# Shaping a nanobody against a DNA repair methyltransferase

The target was methylated-DNA-protein-cysteine S-methyltransferase.

Target sequence: MFVRDPKRLAPYVQQLKEYFTGTRRVFDVPIDISEFGTEFQRRVLQAVQRIPYGMTISYGGVATSMPDASSYRSVEHAVALNPVLFFIPDHRVVLSNNQVGTYRLGQQEKIRLIKLEKSHLHGNS

Starting nanobody, numbered sequentially along the chain: QLQLVESGGGLVQAGGSMRLSCAASRNIFLYYMGWHRQAPGKQRELVAKIGVFFPNYADSVKGRFTISRDNTKNTVYLQMNSLKVEDTAVYYCAAIGIFFFDKYWGQGTQVTVSS

This is the structural model for those sequences.
């Protein structure tokens, strides 16, 4: 669900605050992209949404997990169109060899997000 | 719609300091905020940006400029120290939403650094 009413945004804001402090790993607010993009693009974003906190997978890994994904390039394009940052965690999708790749907010911000998650999973375990 | 209004610009001698402010018309928590500048005859360039984490700076201003945000006042600041004539430009506040690629610009404030 995309939220435009300020009162309806409060749970999203609260969960983002918790996420950025490292105390929230899973969002439980509704995300509705049913009217966004193509059906293929939505399926890619749904696959990205299933990537667990603190993990990364390659674009090829996303493609292999989907029966109708035929190319790395079509997956990369769909990931780049993510309309709902953080809640659909495309920062968890990286290049082969664990190179980070591009990100809408810049590569440095993508690195920080990956490190945030790993530090609260790896550093606290 | 998010409206951004810059203030704090003016004339300053080289080596001096100046603080710019950018007031937003609504809550900025869901936005990455930034300062850009455009010198006469040049392309607009990013100076600094700040999200929820910490700031990023252009190489030309690192160590001299500091961006900060006060979400309770919906305001972003740019503290500019050790100013150089090359810093003379119109400075624009920008906001980039984390949803749907929303981008907003202020009208700009002139900063003039004299030798």
């Amino acid at each position: 669900m995309f939220v435009r009413d300020p009162k309806r945004l409060a749970p999203y804001v609260q969960q983002l605050k918790e996420y950025f402090t490292g105390t929230r790993r899973v969002f439980d607010v509704p995300i509705d992209i049913s009217e966004f993009g193509t059906e293929f693009q939505r399926r890619v974003l749904q696959a990205v949404q299933r990537i667990p906190y603190g993990m990364t997978i390659s674009y090829g890994g996303v493609a292999t997990s989907m029966p109708d994904a035929s190319s790395y390039r079509s997956v990369e394009h769909a990931v780049a169109l993510n309309p709902v940052l953080f809640f659909i965690p495309d920062h968890r999708v990286v290049l082969s060899n664990n190179q980070v790749g591009t990100y809408r907010l810049g590569q440095q911000e993508k690195i920080r997000l990956i490190k945030l998650e790993k530090s609260h999973l790896h550093g606290n375990s | 719609q998010l409206q951004l209004v810059e203030s704090g610009g003016g004339l300053v001698q080289a080596g001096g300091s100046m603080r710019l402010s950018c007031a937003a018309s609504r809550n900025i928590f869901l936005y990455y905020m930034g300062w850009h500048r455009q010198a006469p005859g040049k392309q607009r360039e990013l100076v600094a940006k700040i999200g929820v984490f910490f700031p990023n700076y252009a190489d030309s201003v690192k160590g001299r400029f500091t961006i900060s945000r006060d979400n309770t006042k919906n305001t972003v600041y740019l503290q500019m120290n050790s100013l150089k004539v090359e810093d003379t430009a119109v400075y624009y506040c920008a906001a980039i939403g984390i949803f749907f690629f929303d981008k907003y610009w202020g009208q700009g404030t002139q900063v003039t650094v004299s030798s």

All structures and binding effects described here were predicted by computer, and none was measured.

## 1. F100G

The first design changed F100 in the binder's CDR3 to glycine and ranked higher than the start. The starting nanobody could not be placed reliably on the target. Now G100 made backbone hydrogen bonds to the target's P83 backbone and to its R104. Removing the ring probably let the main chain come close enough to bond. This became the working design.

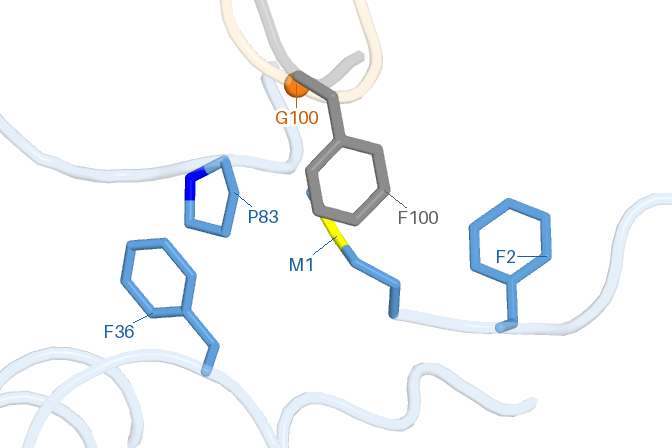
F100G with target residues M1, F2, F36 and P83, showing the old side chain in gray, the new in orange and the target in blue. These views use one predicted model apiece and draw its polar contacts as dashes; the description keeps to bonds found in a majority of the models.

## 2. P55L and G97A

Pairing P55L in CDR2 with G97A in CDR3 ranked higher, and both were kept. Neither position changed its own contacts: L55 retained a backbone hydrogen bond to target R112, and A97 still only grazed target R104. Elsewhere, binder F54 gained packing against target E109 and L113, and binder I98 against target L85. The loops may have settled better, but neither change can take the credit alone.

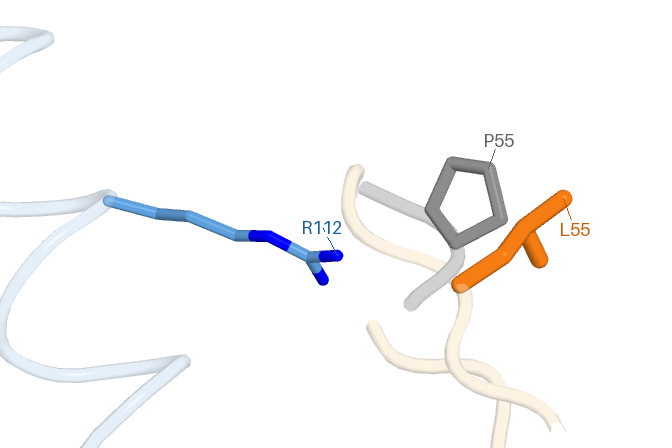
P55L beside target residue R112.

## 3. F101P

With F101P in CDR3, the design ranked far lower. The phenylalanine had rested against target F36, L81, N82, P83 and R104, whereas proline only brushed target F2 and R104. Binder A97 gained a backbone hydrogen bond to target R104, while binder Y32 lost its packing on target E109. Proline was probably too compact to cover this largely hydrophobic patch, and F101 stayed.

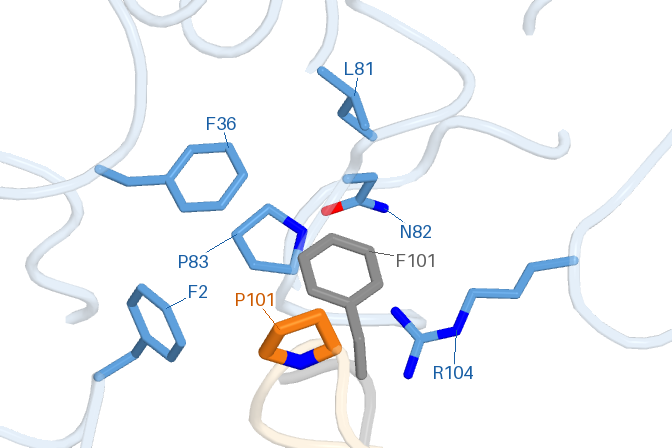
F101P among target residues F2, F36, L81, N82, P83 and R104.

## 4. V52W and G100Y

Combining V52W in CDR2 with G100Y in CDR3 ranked far lower, and both were discarded. Binder V52 had touched target F20, and binder G100 had bonded to target P83 and R104, but now no dependable binding arrangement emerged. Tyrosine restored a ring where the start had one, which makes it a suspect, although the bulky tryptophan could also have contributed.

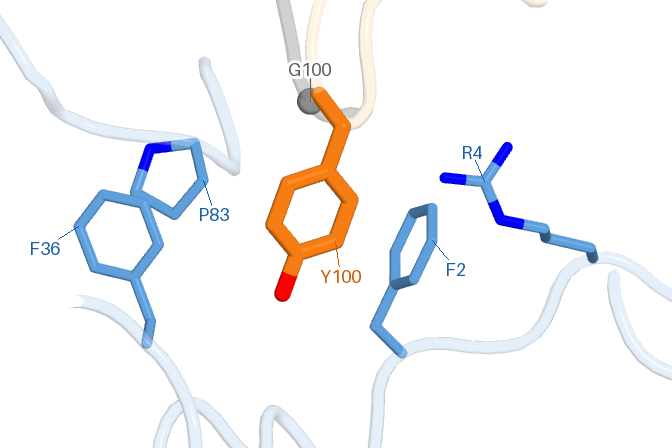
G100Y with target residues F2, R4, F36 and P83.

## 5. G51L

The CDR2 change G51L ranked higher and joined the working design. Glycine had made no lasting contact, while leucine reached target F20 and F86, plausibly because its branched hydrocarbon side chain suits those aromatic rings. Binder N56 also gained a hydrogen bond to target E109. In exchange, binder Y32 stopped packing against target F86, and binder F54 against target E109.

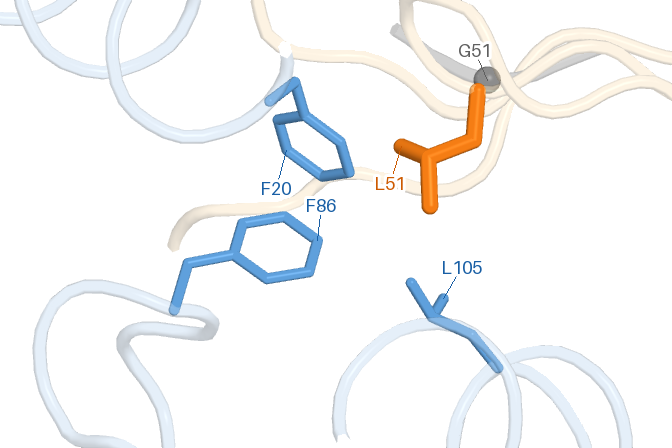
G51L with target residues F20, F86 and L105.

## 6. F54M and F101L

A design carrying F54M in CDR2 and F101L in CDR3 ranked higher, so both were carried forward. Binder F54 had lain against target F20, R112 and L113, and methionine lay against target E109 and R112. L101 held on to target F36, L81, P83 and R104, giving up only N82.

Nearby, binder I96 gained packing on target L105, and binder A97 a backbone hydrogen bond to target R104. More flexible hydrophobic side chains may have eased the fit, though the effects of the two changes could not be separated.

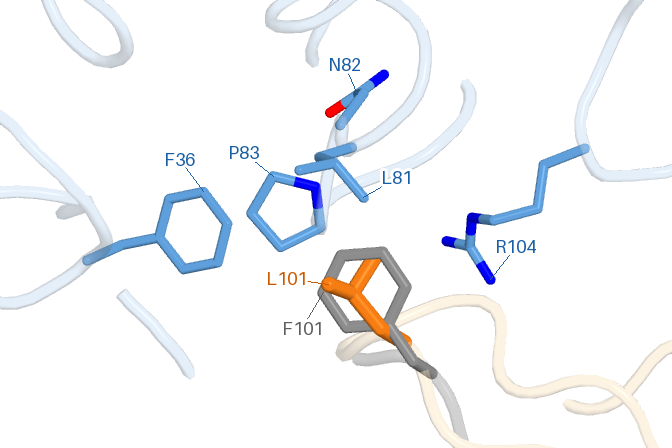
F101L among target residues F36, L81, N82, P83 and R104.

## 7. L51G

Returning to glycine with L51G ranked lower. The leucine's contact with target F86 disappeared, as did that of binder F29 with target K17. Binder Y32 and F53 picked up those two target residues, respectively, but apparently did not make up the difference. Together with design 5, this supported a hydrophobic side chain at binder position 51, and leucine remained.

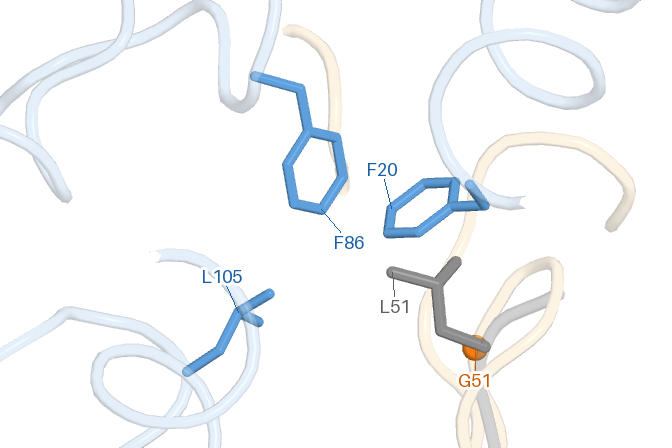
L51G with target residues F20, F86 and L105.

## 8. L55F and G100Y

The pair L55F and G100Y ranked far lower and was dropped. The complex could no longer be modelled with confidence, so there were no contacts to compare with the backbone bonds from binder L55 to target R112 and from binder G100 to target P83 and R104. Sharing G100Y with design 4 strengthened the suspicion against tyrosine without isolating it.

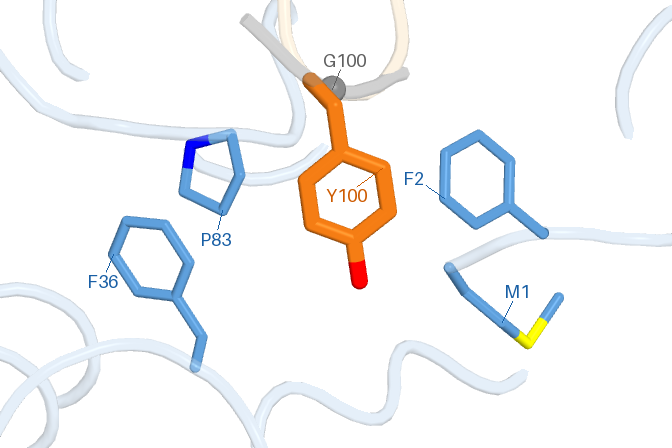
G100Y with target residues M1, F2, F36 and P83.

## 9. L101Y

L101Y ranked lower than the working design. Tyrosine kept the leucine's packing against target F36, L81, P83 and R104, and added a hydrogen bond to the L81 backbone. Binder L51 and V52 gained contacts too. However, binder I96 lost target L105, and binder A97 lost its bond to target R104. The larger ring may have shifted CDR3 at a cost the new bond could not repay, so leucine was retained.

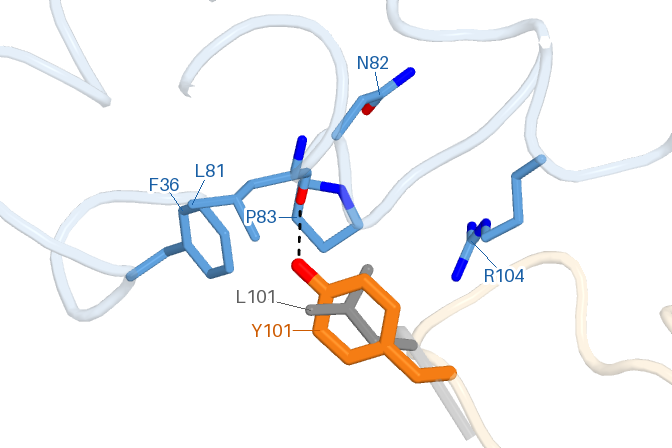
L101Y among target residues F36, L81, N82, P83 and R104.

## 10. V52I

Lengthening a CDR2 side chain with V52I left the ranking about the same. Isoleucine preserved the contact with target F20 and also reached target L16, while binder M54 lost its packing against target R112. The gain and loss may have cancelled out. The working design kept valine.

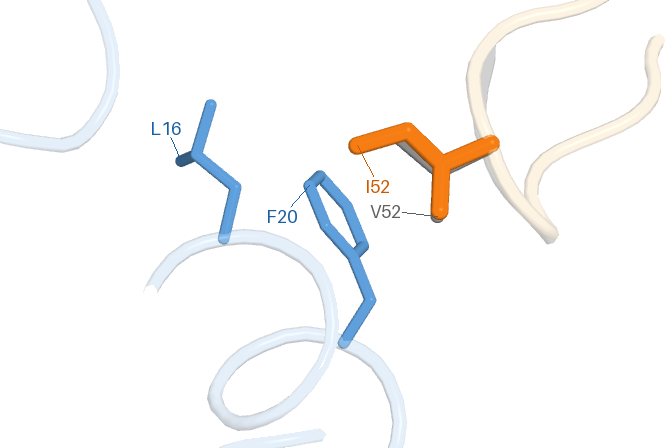
V52I beside target residues L16 and F20.

## 11. N56Q

The design with N56Q in CDR2 ranked lower. Asparagine had hydrogen-bonded to target E109, but glutamine only skimmed target Q108, E109 and R112. The salt bridge from binder K49 to target E109 also vanished, although binder L51 and V52 gained packing. An extra methylene probably put the amide out of position and disturbed this polar cluster. N56 stayed.

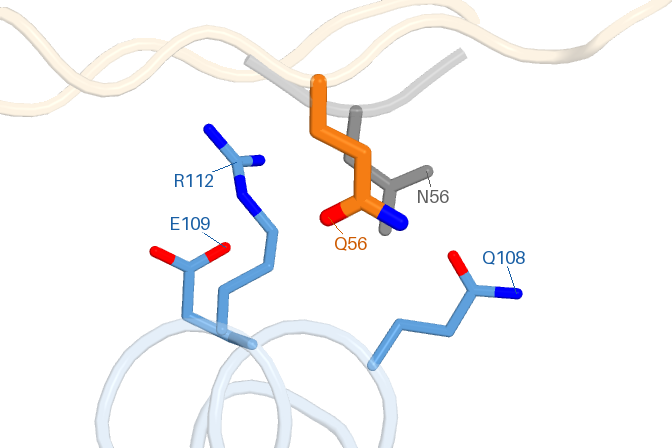
N56Q with target residues Q108, E109 and R112.

## 12. F29G and L30F

Two neighbouring CDR1 changes, F29G and L30F, together ranked far lower. Glycine gave up the packing of binder F29 against target V13 and K17. The new F30 kept the leucine's contacts with target L9 and V13 and added Y12 and L16.

In the binder's CDR2, L51, V52 and F53 gained contacts, but M54 came away from target E109 and R112. Either the missing ring at 29 or the added bulk at 30 could have been responsible, and neither change was kept.

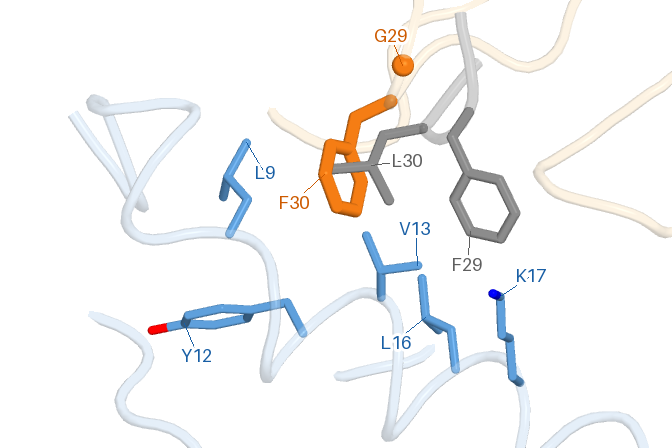
F29G and L30F with target residues L9, Y12, V13, L16 and K17.

## 13. L55P

Restoring the original proline with L55P ranked far lower, and leucine stayed. The backbone hydrogen bond to target R112 survived. Binder M54 lost its packing against target E109, while binder L51 gained target F20. These modest shifts do not explain so large a drop.

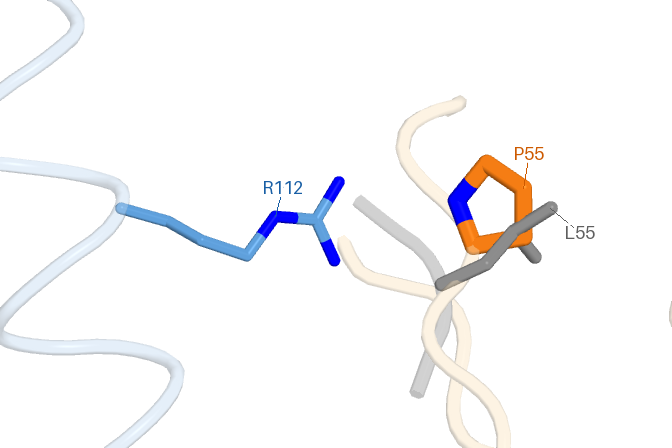
L55P beside target residue R112.

## 14. G100D

On its own, G100D ranked far lower and was set aside. Glycine had made backbone bonds to target P83 and R104, whereas aspartate left the nanobody without a credible placement. Phenylalanine, tyrosine and aspartate had now all accompanied this result, suggesting that the position needs glycine's small size or backbone freedom.

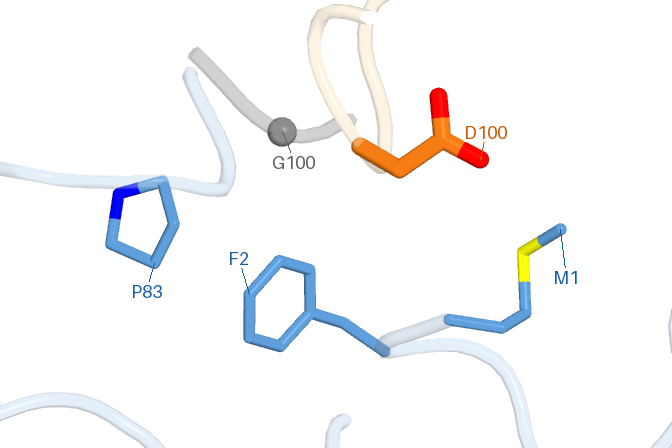
G100D with target residues M1, F2 and P83.

## 15. Y32M

Y32M in CDR1 ranked higher and entered the working design. Methionine packed against target L105 and E109 as tyrosine had, but without the hydrogen bond to E109. Binder K49 gained packing on target E109, and binder L51 on target F20 and L105, while binder I98 lost its packing on target L85. The slimmer side chain may have given its neighbours room to close in.

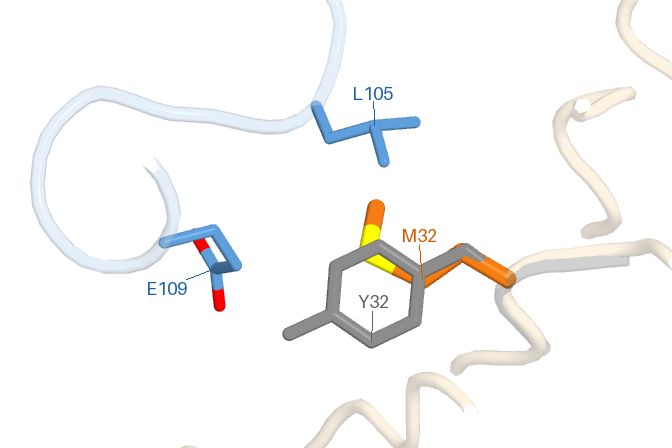
Y32M beside target residues L105 and E109.

## 16. L55P

Tried again with M32 in place, L55P ranked about level with the working design, which kept leucine. Both residues made the backbone hydrogen bond to target R112. The contrast with design 13 suggests that proline's cost depended on the surrounding sequence, though the contacts do not show why.

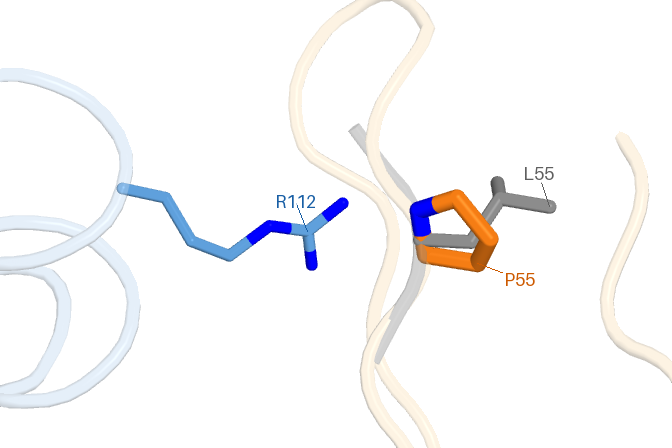
L55P with target residue R112.

## The final design

Design 15 was the best overall. It carried Y32M, G51L, F54M, P55L, G97A, F100G and F101L, ranked far higher than the start, and had a confidently predicted interface.

Final sequence: QLQLVESGGGLVQAGGSMRLSCAASRNIFLYMMGWHRQAPGKQRELVAKILVFMLNYADSVKGRFTISRDNTKNTVYLQMNSLKVEDTAVYYCAAIAIFGLDKYWGQGTQVTVSS

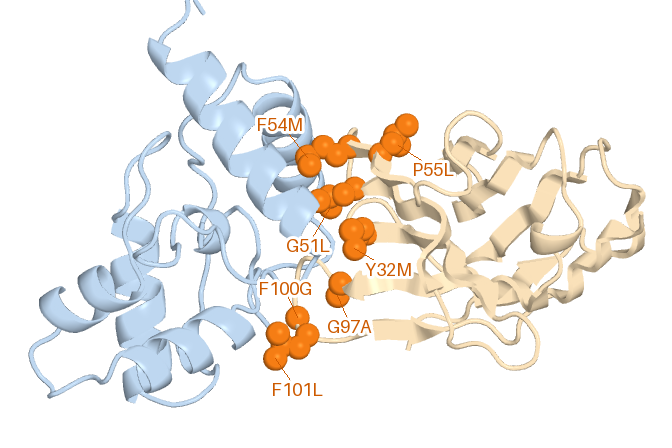
The final complex, with the target in pale blue, the binder in pale orange and side chains that differ from the start as orange spheres.

## What this target wants from a binder

The predictions favor a CDR3 whose backbone lies close to the target's loops. Binder A97, I98 and G100 supplied main-chain hydrogen bonds to target P83, L85 and R104, and glycine was the only residue tried at 100 that gave a confident complex. Hydrophobic side chains surrounded these bonds, with binder F99 against target Y12, V84 and F87, and binder L101 against target F36, L81 and P83.

They also favor hydrophobic cover across the adjoining surface. Binder F29 and L30 met the target helix bearing L9, V13 and K17. Leucine at binder position 51 reached target F20, F86 and L105, valine or isoleucine served at 52, and methionine outranked tyrosine at 32. Target E109 was the polar anchor, taking a salt bridge from binder K49 and a hydrogen bond from the short amide of binder N56, with binder M54 packed alongside.

The models argue against a side chain at binder position 100, proline or tyrosine at 101, glycine at 51, glutamine at 56, and F29G paired with L30F. At binder position 55, whose backbone bonded to target R112, leucine was safer than proline. An added hydrogen bond was no guarantee of better predicted binding, so each change is best judged along with what happens to its neighbours.